# Designing a Minibinder for the Strand Face of ApaG

The chemical problem at this site was one of mixed character. The target, the Co2+/Mg2+ efflux protein ApaG from Bacteroidota, presented a strand face where greasy residues (Leu30, Val64, Phe87, Val89) sat among charged ones (Arg26, Arg50, Lys62, Glu72). A binder had to bury oil and answer charge within the same small area.

Target sequence, possibly one domain of the protein: MQALTTHGIRIGVESDFRPGQSFPHRSQYLHVYTIHIKNYNEYPVQLISRHWDITEGDGSKKVVDGPGVVGEQPLIEPEGFHSYSSFCVLAFPLGRMSGYYTMIRLDTGEAFNVDIPAFNLVVPDLLN

Starting minibinder, 87 residues: QSYGDTTPVMVDKKKGPTQKEIEEALIAQFRRRFGREPTDKQLQNIADIAEIVYGILQKEPENAVLAVLVHLDEKGDVFPEIQLRYQ

Predicted structure:
Amino acid sequence: MQALTTHGIRIGVESDFRPGQSFPHRSQYLHVYTIHIKNYNEYPVQLISRHWDITEGDGSKKVVDGPGVVGEQPLIEPEGFHSYSSFCVLAFPLGRMSGYYTMIRLDTGEAFNVDIPAFNLVVPDLLN
Amino acid sequence: QSYGDTTPVMVDKKKGPTQKEIEEALIAQFRRRFGREPTDKQLQNIADIAEIVYGILQKEPENAVLAVLVHLDEKGDVFPEIQLRYQ
């Protein structure tokens, strides 16, 4: 699991390839990733938006900007935890994701960005 | 609310949605957001994503998934992000 802590918020990431829901003949490679968020601050925070940079195996890039995660803007209390899973469909058997969440600290209303550790999305080599 | 660039496909039935129902929900999402019909290319992308979503849901435990959210970019193309909301 890759992890980073920014402004007292720890982001952990794990990912896996889903061969049973992939369609390589159509250049569709499905990956699942799970995000783990821990608030080590003394104040509650709220996740407001996500930003993803997605790089395909040919070097092309796509960006996702959207409110919240999984249709929610979770409030995370001091020492609180939040986790969610999502999927990424790539056109190549190798890719990379990175990005950040924008959060607010609820005691002051101040916004800040929390880094998401970059991770590779790799189709395992069955003969390697 | 949390629906700016996505609308959830709700998974609140005992059997879950069929692939066709997922496809129809994504087309309805497109219509609501853009006020027009998808192009033929956009329809094919929606159909391909509906098949992937169906496969994802078939592998999840019964009643584990409340909703599925599929990202549409500003042009109405289905982007690579698919999110599951769990119970």

Structures and outcomes alike were computed, not measured: each effect came from comparing a structure prediction model's interface scores for two designs.

The starting binder used two elements. Helix 2 set Ile52 and Ile56 against the target's apolar residues, while strand 3, residues 79 to 85, lay along the target's own strands. Each variant below was built on the incumbent, the best design so far.

## G55K, I82S and Q83P

For the G55K, I82S, Q83P variant, predicted affinity for the target fell far below the incumbent's, so the starting design stayed. In the incumbent, strand 3's Ile82 shared a backbone hydrogen bond with target Phe87, and Gln83 bonded to the backbone of target Val70. Gly55, on helix 2, only grazed target Gln21. The model could not place the variant reliably, so its new contacts are unknown. Proline cannot donate a backbone hydrogen bond and often disrupts strands, a plausible contributor.

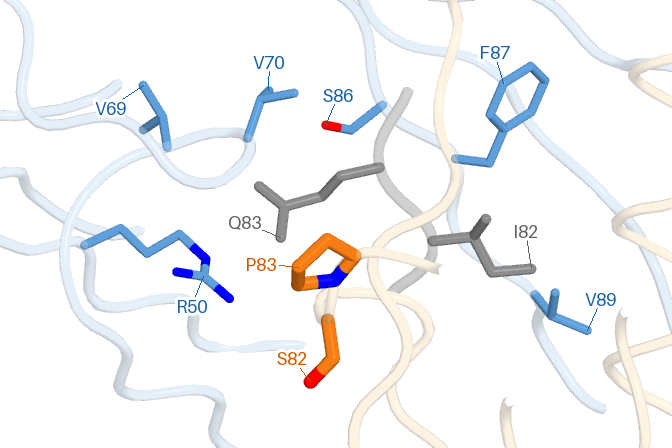
I82S and Q83P laid onto the earlier design's pose, with old side chains gray, new ones orange and target residues, including Val70 and Phe87, blue. In every panel, a dashed line is a polar contact in that particular model; some don't hold up in repeat predictions, and the text doesn't count them.

## I56W and P80F

Following I56W and P80F, the binder–target complex showed severely impaired predicted binding, and the incumbent was kept. Ile56, on helix 2, had rested against target Leu30 and Phe87; Pro80, on strand 3, had touched Lys62, Cys88 and Val89 of the target. Again there was no trustworthy pose to read. Both replacements were much bulkier, and may have been too large for the space available.

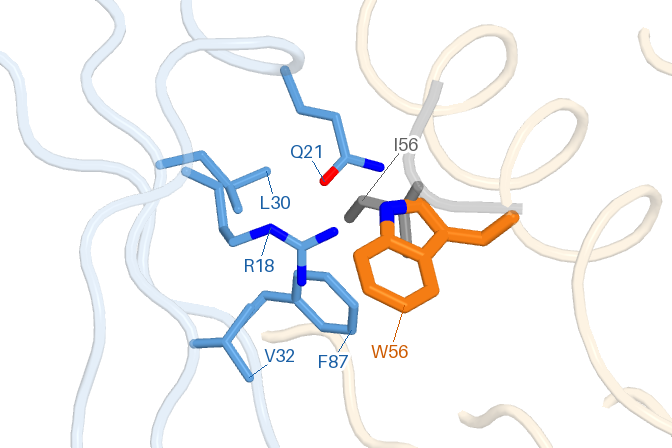
Close-up of I56W near target Gln21, Leu30 and Phe87.

## E81A, I82K and R85H

Once E81A, I82K and R85H were introduced, the binder became a far weaker one by prediction, and the incumbent held. All three positions lie on strand 3. Glu81 had formed a salt bridge with target Arg50, Ile82 had its backbone bond to Phe87, and Arg85 lightly met Val70, Gly71 and Glu72. The variant's own contacts could not be resolved. Alanine carries no charge to pair with Arg50, which probably hurt.

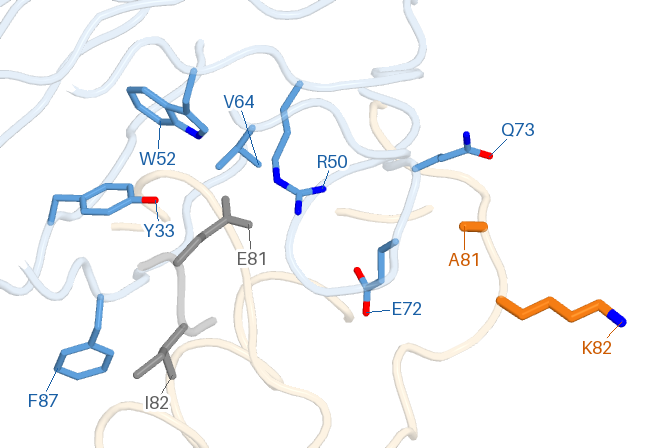
E81A and I82K laid onto the earlier design's pose, near target Arg50, Val64 and Phe87.

## F79I, P80Y and Q83I

It was the F79I, P80Y, Q83I variant whose binding was assessed next, and that binding was predicted to be far weaker than the incumbent's, which therefore remained. On strand 3, Phe79 had covered target Lys62, Val63 and Val64, Pro80 had touched Val89, and Gln83 had bonded to the backbone of Val70. The new arrangement was too uncertain to interpret. Isoleucine lacks an aromatic ring and cannot make glutamine's side-chain hydrogen bond, so two kinds of contact were at risk.

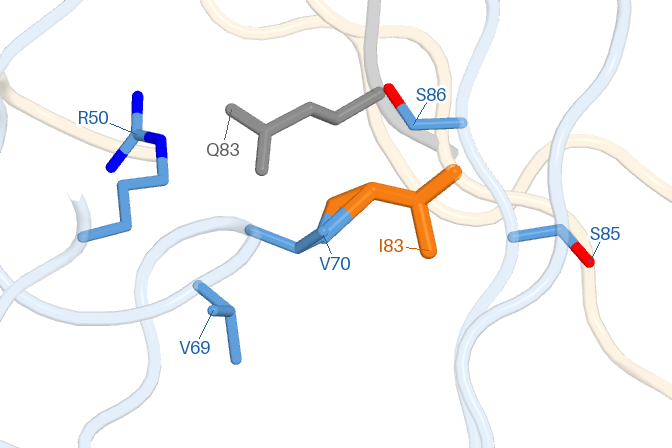
Close-up of Q83I near target Val69, Val70 and Ser86.

## I52V and E81S

For the I52V, E81S variant, predicted affinity for the target dropped far below the incumbent's, and the mutations were not carried forward. Helix 2's Ile52 had nestled among target Phe23, Gln28, Leu30 and Val89, while strand 3's Glu81 had paired with Arg50. No dependable pose emerged. Serine is neutral, so loss of the charge pair is a reasonable suspect; valine's smaller apolar surface may have added to it.

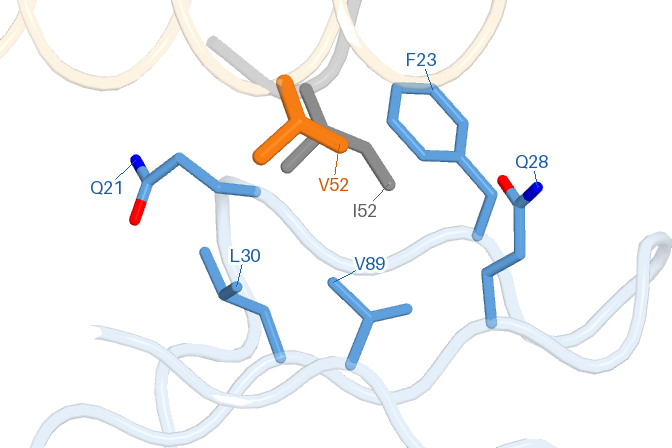
I52V laid onto the earlier design's pose, near target Phe23, Gln28, Leu30 and Val89.

## E60A and E81K

Following E60A and E81K, the complex showed severely impaired predicted binding, leaving the incumbent in place. Glu60, in a loop, had only brushed target Phe87, whereas Glu81 on strand 3 held the salt bridge with Arg50. The variant's contacts could not be read with confidence. Lysine would set positive charge against positive Arg50, a likely source of repulsion.

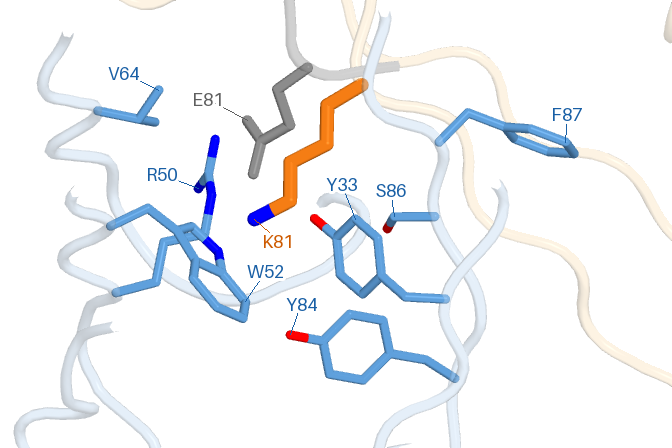
E81K laid onto the earlier design's pose, near target Arg50, Trp52 and Val64.

## K59A and G76E

Once K59A and G76E were introduced, the binder became a much tighter one by prediction, and this variant became the incumbent. On helix 2, Lys59 had lain against target Gln21; Ala59 touched Gln21 and Arg18 only lightly. Position 76, on strand 3, had no lasting target contact before or after. Elsewhere, the binder's Tyr3 met Gly71, Asp5 formed a salt bridge with Arg50, and Ile56 reached Gln21, while Phe79 let go of Val63. Removing a positive charge near Arg18 may have helped, though the two mutations were not separated.

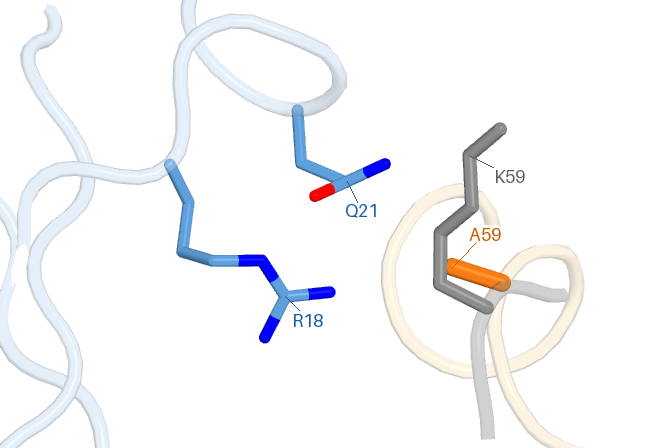
Close-up of K59A near target Arg18 and Gln21.

## T6H, L69E and Q83V

It was the T6H, L69E, Q83V variant whose binding was assessed on that new background, and that binding was predicted to be far stronger than the incumbent's. It took over as incumbent. On strand 2, Leu69 had skimmed target Val70 and Gly71; Glu69 formed a salt bridge with Arg50, in place of the one from Asp5. On strand 3, Val83 gave up glutamine's hydrogen bond and its contact with Ser86 but still covered Val70. Position 6, in a loop, made no lasting contact either way. The binder's Glu60 also paired with Arg18. Opposite charge at Arg50 fits the gain, but no single mutation can claim it.

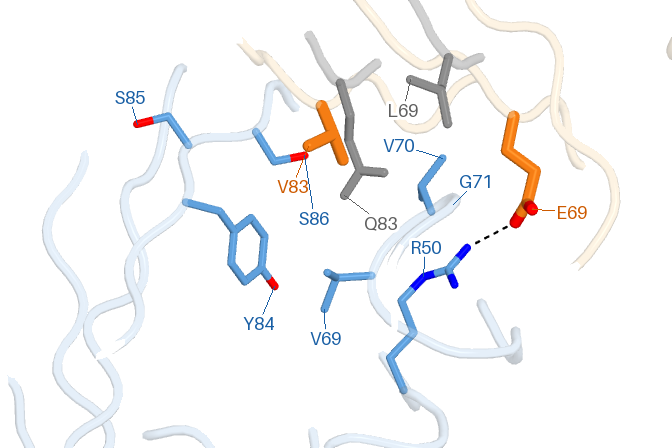
Close-up of L69E and Q83V near target Arg50, Val70 and Ser86.

## K14R and G55N

For the K14R, G55N variant, predicted affinity stayed about level with the incumbent's, and the incumbent was retained. Position 14, in a loop, kept clear of the target with either residue. On helix 2, Asn55 grazed Gln21 and Phe23, where Gly55 had grazed Gln21 alone. Leu84 regained contact with target Phe87, but Asp48 lost its hydrogen bond to Gln28, and Glu51 and Ile52 lost Phe23. These small gains and losses may have offset one another.

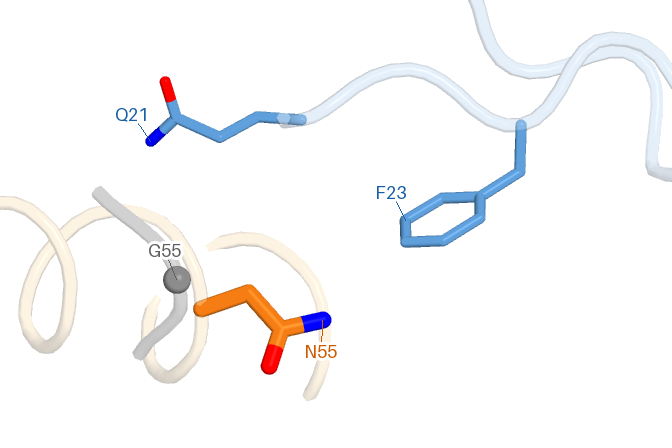
Close-up of G55N near target Gln21 and Phe23.

## E21D and Q58M

Following E21D and Q58M, the complex showed improved predicted binding, a plain gain, and the variant became the incumbent. Position 21 on helix 1 and position 58 on helix 2 had no lasting target contact before or after. Elsewhere, His6 met target Pro67, Glu81 met Val64, and Leu84 met Phe87. The contacts do not show how the mutations led to this; an effect within the binder itself is possible.

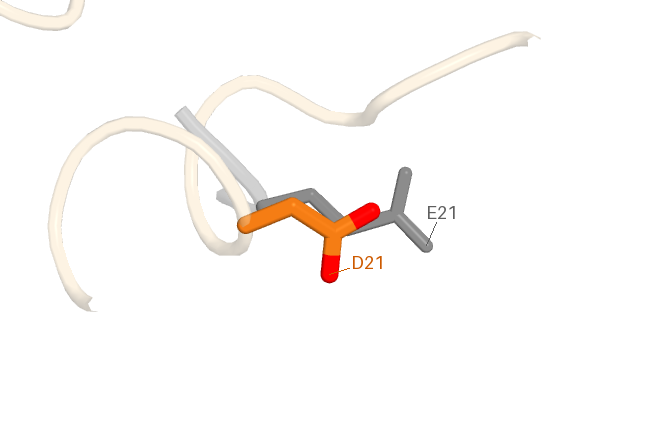
Close-up of E21D, with no target residue close enough to be drawn.

## P8W and I52V

Once P8W and I52V were introduced, the binder became a far weaker one by prediction, and the incumbent stayed. Trp8, in a loop, kept proline's contacts with target Val70 and Gly71. On helix 2, Val52 touched Phe23 and Leu30 instead of Val89. Glu81 lost its packing against Arg50 and Val70, and Arg85 lost a hydrogen bond to the backbone of Val69. Valine's smaller apolar side chain may have filled the site less well, but that alone hardly explains so large a drop.

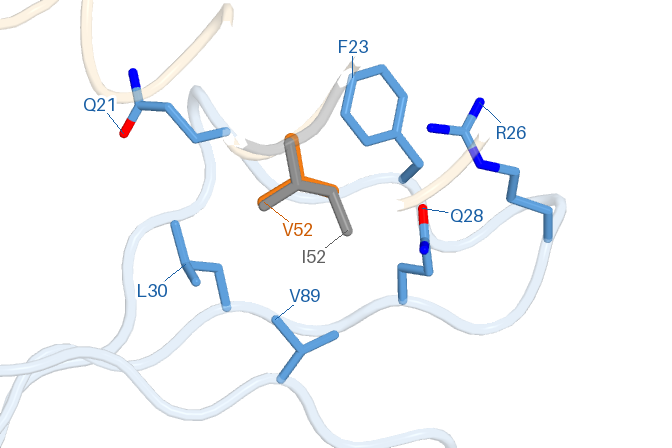
Close-up of I52V near target Phe23, Leu30 and Val89.

## E74M and R85L

It was the E74M, R85L variant whose binding was assessed here, and that binding was predicted to be far weaker than the incumbent's, which was kept. On strand 3, Arg85 had formed a salt bridge with target Glu72 and hydrogen bonds to the backbones of Val69 and Val70; Leu85 only rested on Val70. In a loop, Glu74 had grazed Lys61, and Met74 had no lasting contact. Leucine can neither pair with Glu72 nor hydrogen-bond through its side chain, a likely cost.

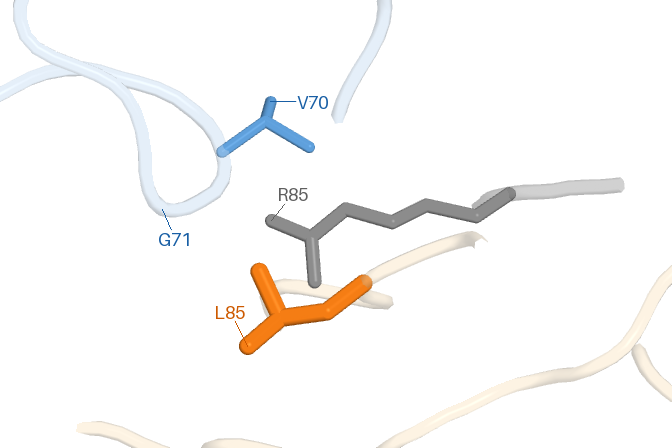
R85L in its new pose with the old binder laid over it, near target Val70 and Gly71.

## I56V, I82T and R85M

For the I56V, I82T, R85M variant, predicted affinity fell far below the incumbent's, and none of the three was adopted. On helix 2, Val56 kept Phe87 but exchanged Leu30 for polar Gln21. On strand 3, Thr82 gained side-chain hydrogen bonds with Ser86 and the backbone of Phe87, while Met85 merely grazed Glu72. Uncharged methionine could not replace arginine's salt bridge, which probably outweighed threonine's added bonds.

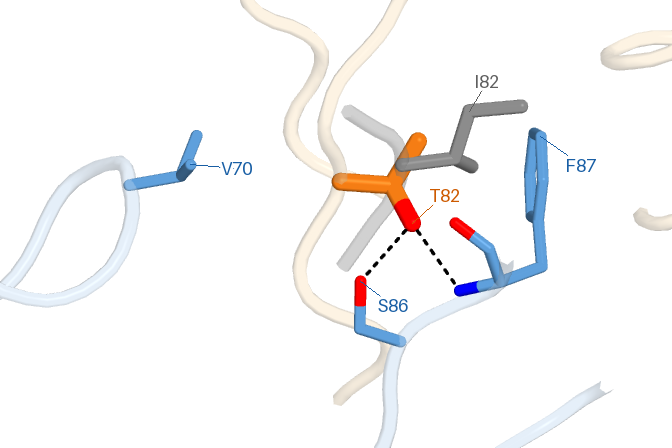
Close-up of I82T near target Val70, Ser86 and Phe87.

## P8F, F79H and V83A

Following P8F, F79H and V83A, the complex showed severely impaired predicted binding, and the incumbent remained. Phe8, in a loop, kept Gly71 but lost Val70. On strand 3, His79 only skimmed Val89, where Phe79 had covered Lys62 and Val64; Ala83 still touched Val70. The whole binder also shifted on the target, so individual effects are hard to assign. Histidine, more polar than phenylalanine, may have suited this partly greasy patch less well.

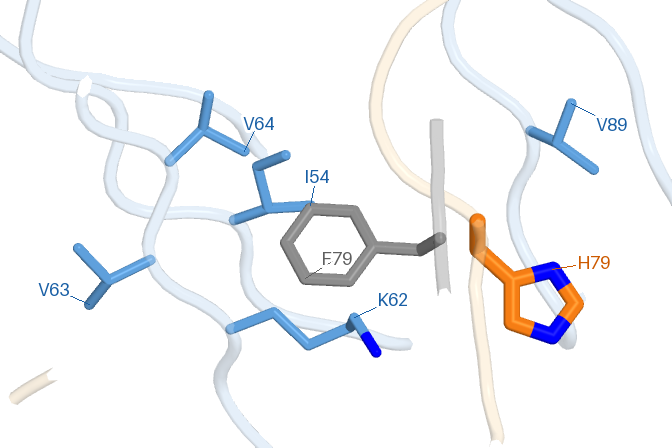
Close-up of F79H near target Lys62, Val64 and Val89.

## I56V and H71F

Once I56V and H71F were introduced, the binder became a far weaker one by prediction, and the incumbent held. Val56, on helix 2, again met Gln21 and Phe87 but not Leu30. On strand 2, Phe71 kept histidine's contact with target Val64. Pro8 lost Gly71, Glu81 lost Val64, and Arg85 lost its bond to the Val69 backbone. The smaller apolar side chain at 56 may have contributed, though the contacts leave the size of the drop largely unexplained.

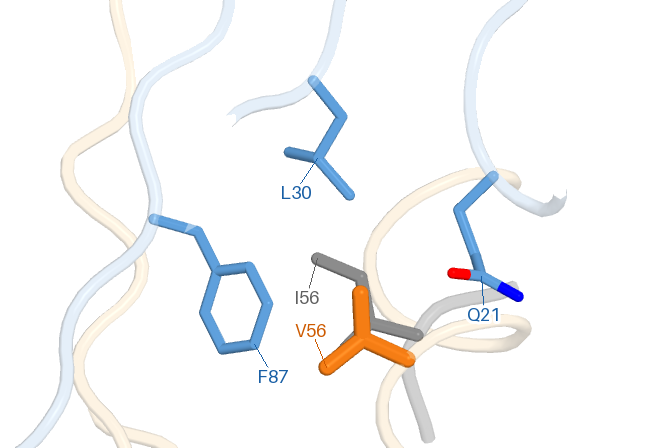
Close-up of I56V near target Gln21, Leu30 and Phe87.

## P8L and F79I

It was the P8L, F79I variant whose binding was assessed, and that binding was predicted to be plainly weaker than the incumbent's, which stayed. Leu8, in its loop, kept Val70 and Gly71. On strand 3, Ile79 held Lys62 but lost Val64, and His6 lost Pro67. Isoleucine has no aromatic ring to lay over this patch, which may account for part of the loss.

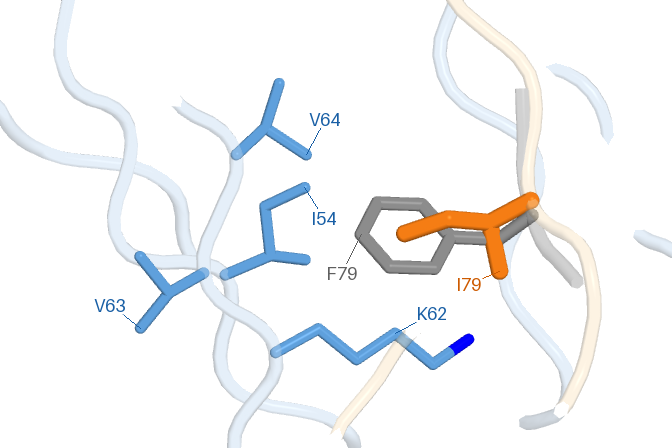
Close-up of F79I near target Lys62, Val63 and Val64.

## P8D and A59I

For the P8D, A59I variant, predicted affinity for the target fell plainly below the incumbent's, and neither mutation was kept. Asp8, in the loop, lost proline's contacts with Val70 and Gly71. On helix 2, Ile59 pressed more firmly on Gln21 than Ala59 had. His6 moved from Pro67 to Val70 and Gly71. A charged aspartate probably suited apolar Val70 poorly, and the extra contact at 59 did not make up the difference.

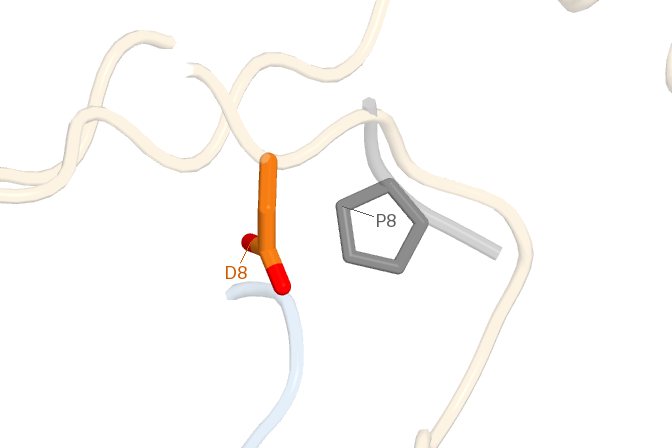
P8D in its new pose with the old binder laid over it, with no target residue close enough to be drawn.

## The best design

The best design overall was the E21D, Q58M variant, which also carried K59A, G76E, T6H, L69E and Q83V. Its binding was predicted to be far stronger than the starting design's.

Sequence of the best design: QSYGDHTPVMVDKKKGPTQKDIEEALIAQFRRRFGREPTDKQLQNIADIAEIVYGILMAEPENAVLAVEVHLDEKEDVFPEIVLRYQ

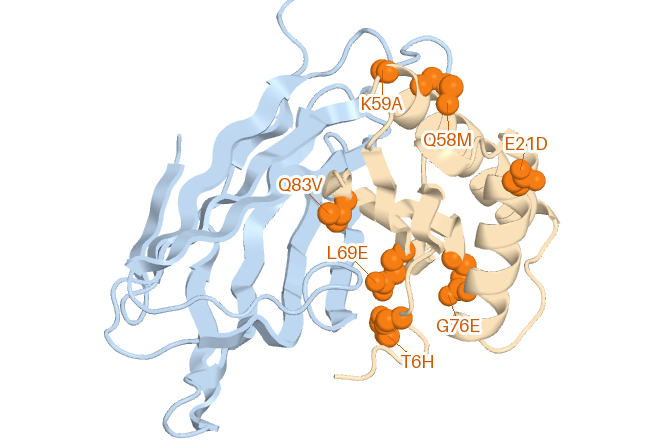
The whole final complex, with the target pale blue, the binder pale orange, and side chains that differ from the start shown as orange spheres.

## What this target wants from a binder

The predictions favored a binder that answered charge at the edges and kept its greasy contacts well fitted. Target Arg50 called for acid: every variant that replaced Glu81 fell far behind, and Glu69 arrived with a large gain. Target Glu72 called for a base, since histidine, leucine and methionine at position 85 all appeared in losing variants.

For the apolar surface, isoleucine was favored at 52 and 56, where valine, or tryptophan at 56, came with large losses. Isoleucine also remained the best choice seen at 82, and phenylalanine at 79, over isoleucine or histidine. Proline stood up to every replacement tried at 8 and 80. At 83, valine arrived with a gain, while proline, isoleucine and alanine came with losses, on differing backgrounds. At 59, small alanine looked better than lysine, and isoleucine brought no visible benefit.

The things to avoid, then, were lost or reversed charge opposite Arg50 and Glu72, and poorly fitting side chains along helix 2 and strand 3. Because mutations always came in groups, each of these preferences remains an inference about a position, not a proven single effect.